# Editing a minibinder against UPF0340 protein SN16_07195

The target was UPF0340 protein SN16_07195, from Staphylococcaceae.

Target sequence: MNEEFARLKNDLDVLIEQLEASDFFKEGEDLLIGCSTSEVMGHHIGKESSMEVAELIFDAFHQAAERNRLNIMFQGCEHINRAVTMEYDVARAHKYPPVSVVPHRSAGGSLSEYAYHHLSRPVVVEHAAADRGVDIGQTLIGMHLHHVAVPFRVEQKTVGKANVTLAYSRPKLIGGPRANY

Starting binder: DDDDEEEEEAEEELIQFMGTLKAPFYRFLHYKGYSDEEEEELIAEFEKFEKALFQRELRKIRRR

Predicted starting complex, target first:
Amino acid sequence: MNEEFARLKNDLDVLIEQLEASDFFKEGEDLLIGCSTSEVMGHHIGKESSMEVAELIFDAFHQAAERNRLNIMFQGCEHINRAVTMEYDVARAHKYPPVSVVPHRSAGGSLSEYAYHHLSRPVVVEHAAADRGVDIGQTLIGMHLHHVAVPFRVEQKTVGKANVTLAYSRPKLIGGPRANY
Amino acid sequence: DDDDEEEEEAEEELIQFMGTLKAPFYRFLHYKGYSDEEEEELIAEFEKFEKALFQRELRKIRRR
């Protein structure tokens, strides 16, 4: 377990280092994290292991968000309609109405539960339109990315056993007769 | 041991309960549309209440 968490932490550190080096993080923008802890560790993990993984992932990205002055957001699982946990001030700035969901590890996903209880002023909203996305374990974060989401690539492809996909948002290409660009 | 497990479970339940207080509060702020200064004052008052309630209930769980 300790050796496995050390490898997991290394995967996260390498990933974040590559994201920082590649200008993926832009000050003031919204960063959405989606993570399946079961994909990270493999299926059939216990509740304690799931929360330990969630803590590792939360700490890594929360610290990265602070260093890079980002607004961090955490996607919940489908049992709460993939609702997004964030700081109240972030939701207020976007005029996102808070909803009555409180994430729970059995019905909201371990990362969302951990985030809800470790952010300063947590709220949950139905939908967000984030500027950057990190998806650890194929959690379909695209539904919460500001249109148009464009894949981004770095060398680190995994966190534990989970595949990582990344995206940024670019402006829509609208204009000209019948969408000629 | 068993007493430690029961305390940990009760503390987890308290934490979950405290979380249920936040949603209606922040929804209320959203609907009222207070100024930034008014919101900060109301949030500070709410956080004082949360802390007091949490500590009161935590002491019951950790019986002396």

All structures here were computed, and the binding outcomes are predictions drawn from them, not measurements.

## Round 1

With p.His30Tyr included, the binder was predicted to outbind the starting design. His30, on the binder's first helix, had rested against target Pro97 and Pro98. Tyr30 kept these contacts, extended to Arg92, Lys95 and Tyr96, and made backbone hydrogen bonds involving Tyr88 and Lys95. The longer, hydroxyl-tipped side chain probably filled this helix-loop junction better. The variant became the template, the design on which further edits were made.

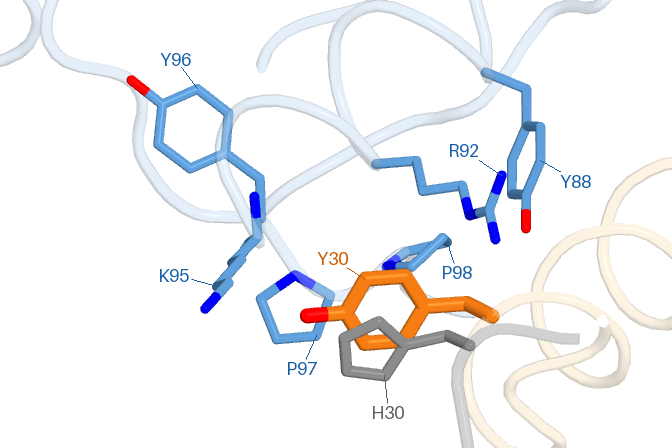
The p.His30Tyr edit among target Tyr88, Arg92 and Lys95 to Pro98, with the old side chain gray, the new one orange and target residues blue. These views use one predicted model apiece and draw its polar contacts as dashes; the description keeps to bonds found in a majority of the models.

## Round 2

For p.Thr20Ala with p.Glu47Gln, the computed call was better binding. Binder position 20 only grazed target Val102, before and after. On the second helix, Glu47 had only brushed target Arg121, whereas Gln47 hydrogen-bonded to the backbone of Ser120. An amide can donate such a bond, which may explain the gain, though neither edit was tested alone. Binder Lys22 also settled against target Tyr116. Both edits entered the template.

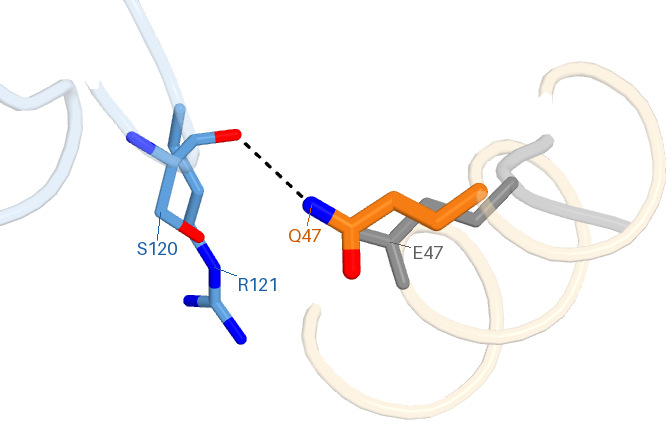
The p.Glu47Gln edit beside target Ser120 and Arg121.

## Round 3

With p.Gln47Arg, the modeled binder appeared to hold the target less tightly than the template did. Arg47 preserved the hydrogen bond to the backbone of target Ser120 but brought a positive charge close to target Arg121. Repulsion was the likely cost, and Gln47 stayed.

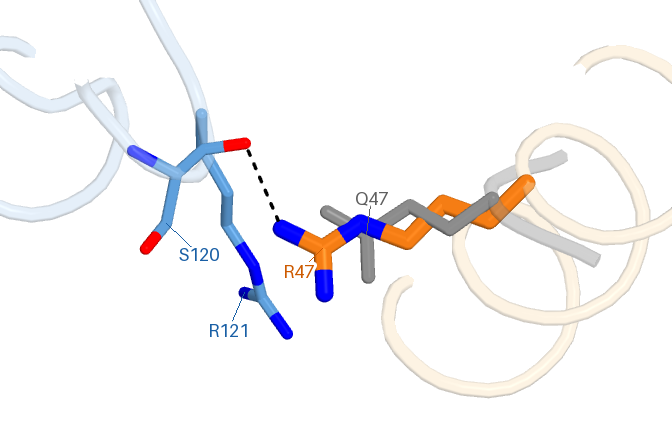
The p.Gln47Arg edit beside target Ser120 and Arg121.

## Round 4

Relative to the template, p.Ala23Val with p.Leu29Trp made the predicted interaction much weaker. In the first helix, Ala23 had lain against target Ser100 and Leu29 against target Tyr88. The variant could not be placed reliably, so its contacts were unknown. Both edits added bulk, and either might have crowded the interface. Neither was kept.

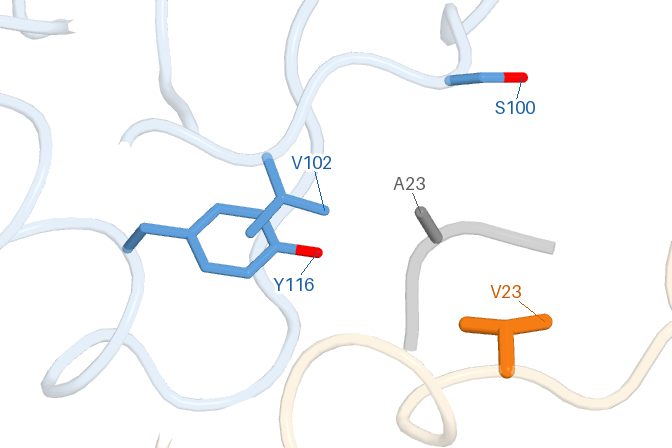
The p.Ala23Val edit near target Ser100, Val102 and Tyr116, with the variant laid onto the template's pose.

## Round 5

Carrying p.Glu12Ile and p.Ile43Asn, the binder was expected to be far weaker than the template. Glu12 had formed a salt bridge with target Arg105, which Ile12 hardly reached. Ile43, on the second helix, had packed against target Tyr88 and Arg121, but the polar Asn43 met only Arg121. Binder Gln47 also lost its bond to target Ser120. Any of these losses could have contributed, and the pair was dropped.

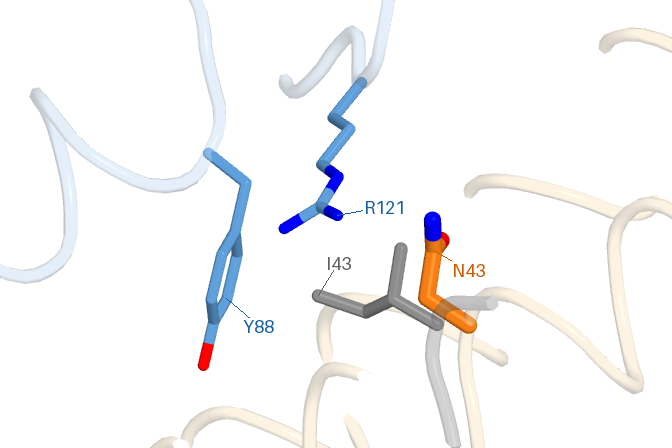
The p.Ile43Asn edit beside target Tyr88 and Arg121.

## Round 6

The p.Ile15Val variant brought no predicted gain or loss. The smaller valine still lay against target His117 from the first helix, although binder Lys22 lost contact with target Tyr116. Neither the missing carbon nor that contact seemed to matter much. The template kept Ile15.

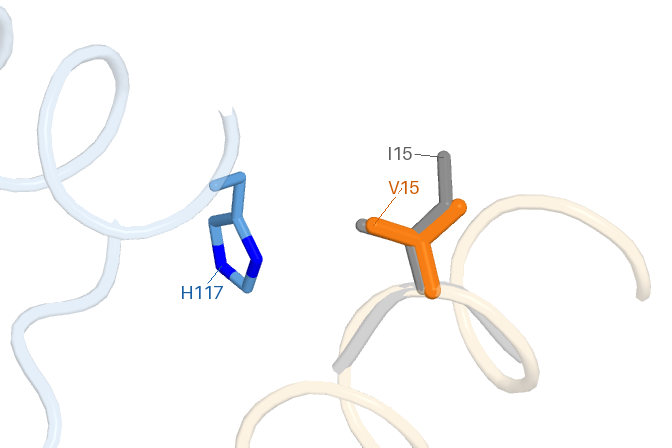
The p.Ile15Val edit beside target His117.

## Round 7

With p.Leu29Tyr and p.Glu39Arg included, the binder was predicted to fall far short of the template. Leu29 had touched target Tyr88. Glu39, on the second helix, had packed against target Tyr88 and Arg92, hydrogen-bonding to the former and forming a salt bridge with the latter. No dependable model of the new complex emerged. Reversing the charge beside Arg92 plausibly hurt, but the larger ring at position 29 may have too. Both edits were discarded.

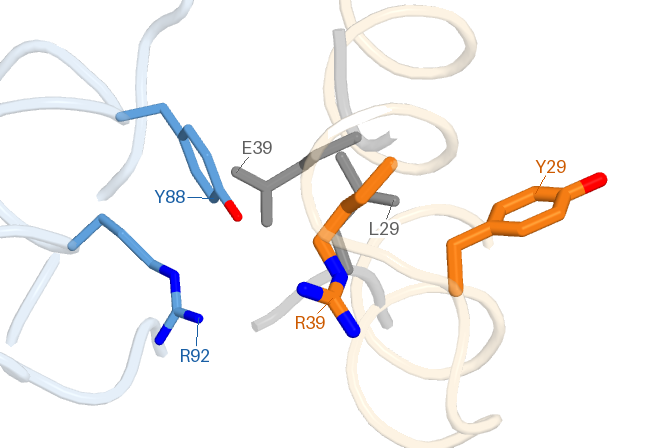
The p.Glu39Arg and p.Leu29Tyr edits near target Tyr88 and Arg92.

## Round 8

For p.Lys22Leu with p.Glu39Asp, the computed call was much worse binding. Lys22 had lain along target Tyr116 and Pro122, while Glu39 bridged target Tyr88 and Arg92. The variant's placement was too uncertain to show what became of these contacts. Aspartate kept the charge but might have been too short to reach both partners, and leucine lacked lysine's length and charge. The effects could not be separated, and the template stood.

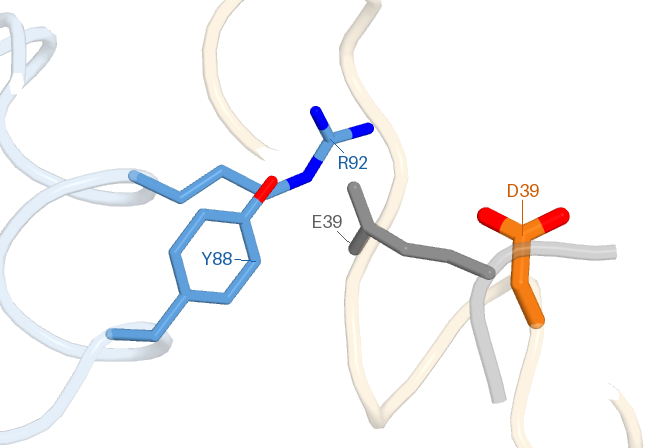
The p.Glu39Asp edit near target Tyr88 and Arg92, with the variant laid onto the template's pose.

## Round 9

With p.Phe54Tyr, the modeled binder appeared to hold the target about as tightly as before. Neither ring made lasting contact with the target from this part of the second helix, so the added hydroxyl presumably found no partner there. Phe54 was retained.

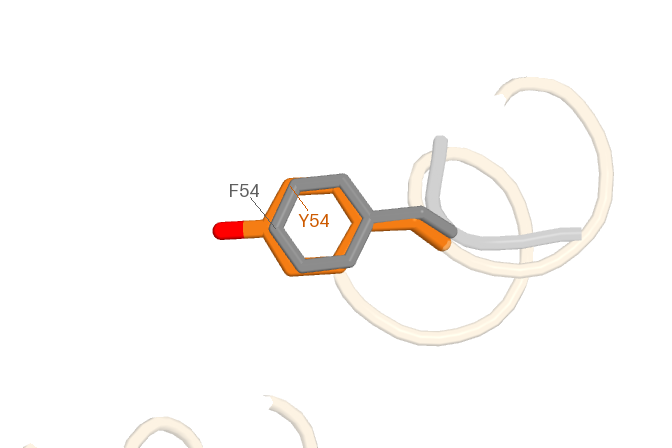
The p.Phe54Tyr edit, with no target residue close enough to be drawn.

## Round 10

Relative to the template, p.Glu12His with p.Ile15Leu made the predicted interaction stronger. His12 gave up the salt bridge to target Arg105, but packed against His104 and Arg105 and hydrogen-bonded to Arg105 and Glu113. Leu15, like Ile15, rested on target His117. Binder Gln16 exchanged its bond to target Glu113 for bonds to His117 and the backbone of Pro103.

Histidine offers a flat ring that can both donate and accept hydrogen bonds, which probably suited this mixed-charge patch, though its share of the gain was not isolated. Both edits joined the template.

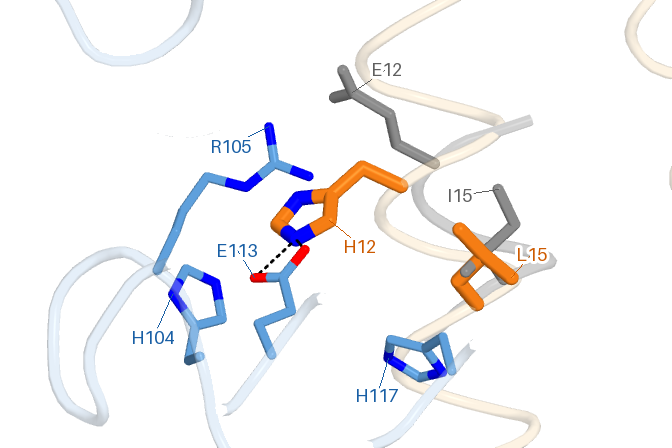
The p.Glu12His and p.Ile15Leu edits beside target His104, Arg105, Glu113 and His117.

## Round 11

Carrying p.Glu39Leu, the binder was expected to be far weaker than the template. Leucine still packed against target Tyr88 and Arg92, but the hydrogen bond and salt bridge were gone. This single edit suggested that the value of Glu39 lay in its carboxylate, which packing could not replace. Glu39 stayed.

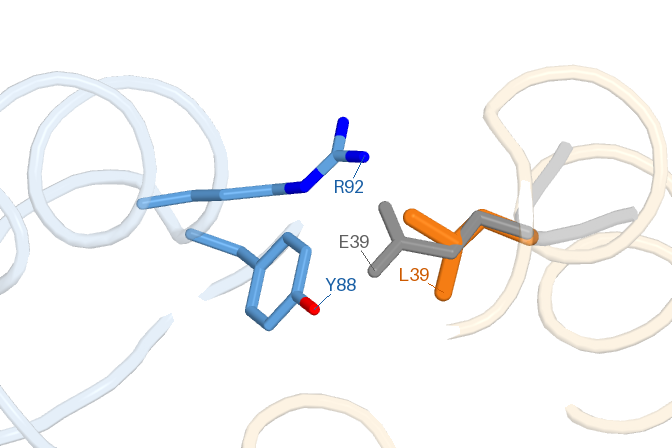
The p.Glu39Leu edit beside target Tyr88 and Arg92.

## Round 12

The p.Tyr30Val variant was predicted to bind much worse and was dropped. Of the broad patch that Tyr30 had covered, valine reached only target Pro98, and the hydrogen bonds to Tyr88 and Lys95 disappeared. Binder Arg27 gained packing against target Pro98, apparently too little to compensate. As in Round 1, the site seemed to reward tyrosine's size and reach.

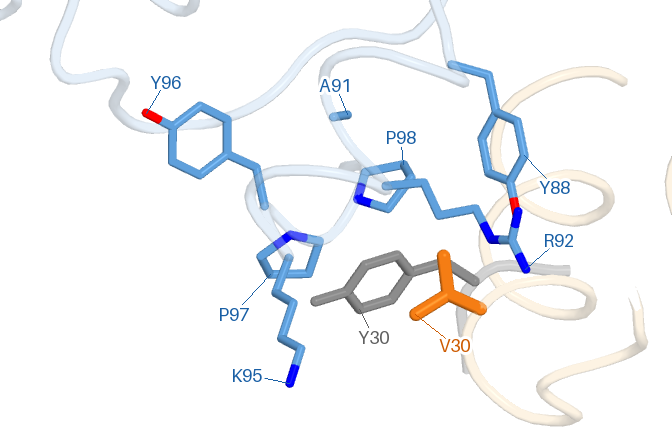
The p.Tyr30Val edit among target Tyr88, Ala91, Arg92 and Lys95 to Pro98.

## Round 13

With p.Tyr30Lys and p.Gln47Tyr included, the binder was predicted to underperform the template by a wide margin. No trustworthy binding arrangement was found. Lysine removed the ring at position 30 and may have brought positive charge near target Arg92 and Lys95, while Tyr47 replaced the amide that had bonded to target Ser120. Round 12 made the loss of Tyr30 a likely cause, without clearing Tyr47. Neither edit was kept.

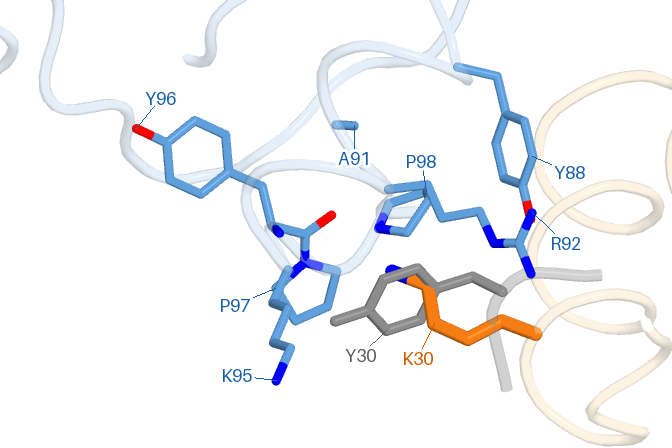
The p.Tyr30Lys edit near target Tyr88, Ala91, Arg92 and Lys95 to Pro98, with the variant laid onto the template's pose.

## Round 14

For p.Leu15Val with p.Ala23Pro, the computed call was no real difference. Val15 maintained the contact with target His117. Pro23 touched target Val102 as well as Ser100, and binder Arg27 gained packing against target Pro98 and Val99. The added contacts brought no net benefit, perhaps because proline tends to strain a helix. The template was unchanged.

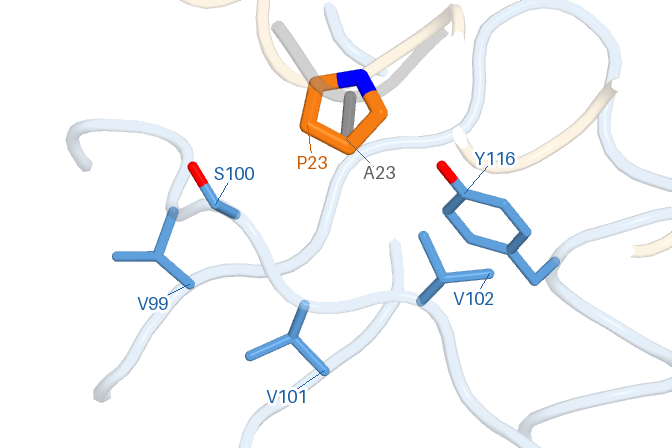
The p.Ala23Pro edit beside target Val99 to Val102 and Tyr116.

## Round 15

With p.Arg27Val and p.Tyr30Thr, the modeled binder appeared to hold the target less tightly. Val27 traded arginine's hydrogen bond to the backbone of target Pro98 for packing against Pro98 and Val99. Thr30 reached only Pro98, losing the rest of tyrosine's contacts. An unfavorable approach of binder Glu8 to target Glu48 also vanished. The setback was milder than in Round 12, but which edit softened it remained unclear. Both were set aside.

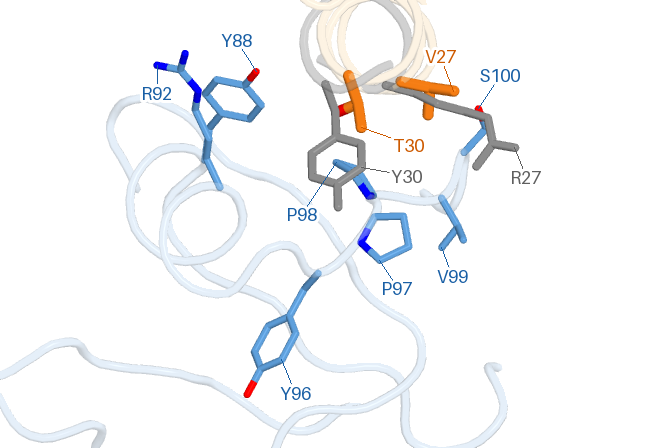
The p.Tyr30Thr and p.Arg27Val edits near target Tyr88, Arg92 and Tyr96 to Ser100.

## Round 16

Relative to the template, p.Leu29Ile left the predicted interaction neither stronger nor weaker. Isoleucine lay against target Tyr88 as leucine had, while binder Tyr30 exchanged its backbone hydrogen bond with Tyr88 for packing. The two equally sized aliphatic side chains seemed interchangeable, and Leu29 remained.

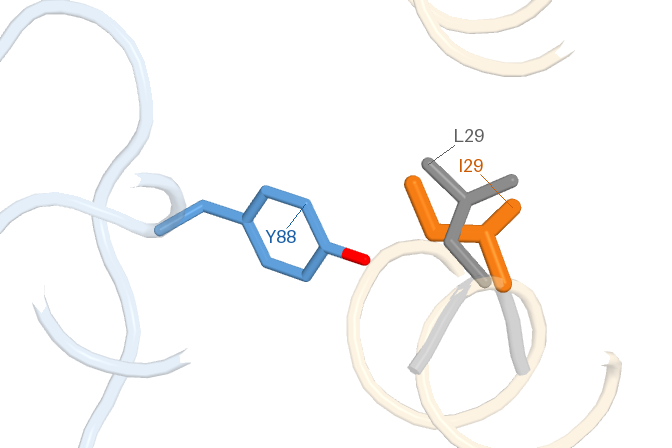
The p.Leu29Ile edit beside target Tyr88.

## Round 17

Carrying p.His12Phe and p.Leu29Phe, the binder was expected to be far weaker than the template. Phe12 packed against target His104, Arg105 and Glu113, but lacked the ring nitrogens that had hydrogen-bonded to the latter two. Phe29 made only glancing contact with target Tyr88, where leucine had packed. Either change could have driven the loss, and neither was kept.

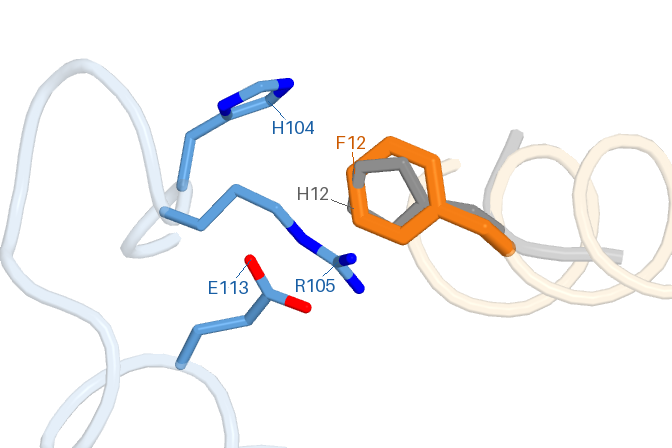
The p.His12Phe edit beside target His104, Arg105 and Glu113.

## The final design

The best design was the template from Round 10, carrying p.Glu12His, p.Ile15Leu, p.Thr20Ala, p.His30Tyr and p.Glu47Gln. It was predicted to bind far better than the starting design, and its interface was modeled with confidence.

Final binder: DDDDEEEEEAEHELLQFMGALKAPFYRFLYYKGYSDEEEEELIAEFQKFEKALFQRELRKIRRR

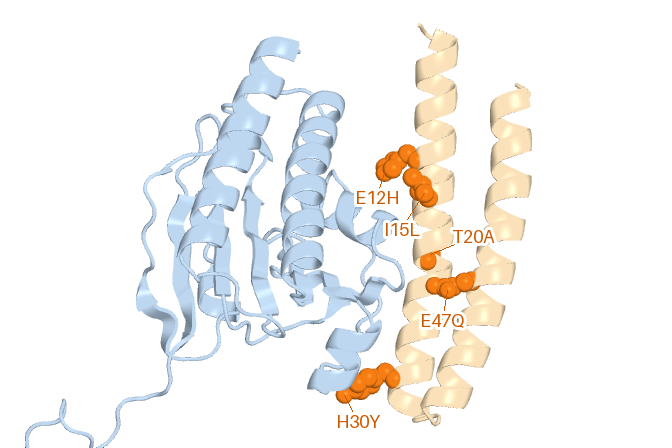
The whole final complex, with the target pale blue, the binder pale orange and side chains that differ from the start as orange spheres.

## What this target wants from a binder

The clearest preferences lay around target Tyr88 and Arg92. The predictions favored tyrosine at binder position 30, reaching across to the target's Lys95 to Pro98 loop, and glutamate at position 39, bonding to both Tyr88 and Arg92. Single edits supported both choices.

Evidence partly from paired edits favored a polar ring, histidine, at binder position 12, facing target His104, Arg105 and Glu113. It also favored a neutral amide, glutamine, at position 47, beside target Ser120. Medium aliphatic side chains served at binder position 15, against target His117, and at position 29, against target Tyr88. Binder Gln16, Gly19, Tyr26, Asp36 and Glu40 also contacted the target but were never varied.

The predictions argued against shrinking binder Tyr30, removing the carboxylate of Glu39, or placing arginine at position 47 near target Arg121. Aromatic rings at binder position 29 and nonpolar side chains at position 12 always accompanied large predicted losses, but were tried only in pairs, so the case against them was less certain.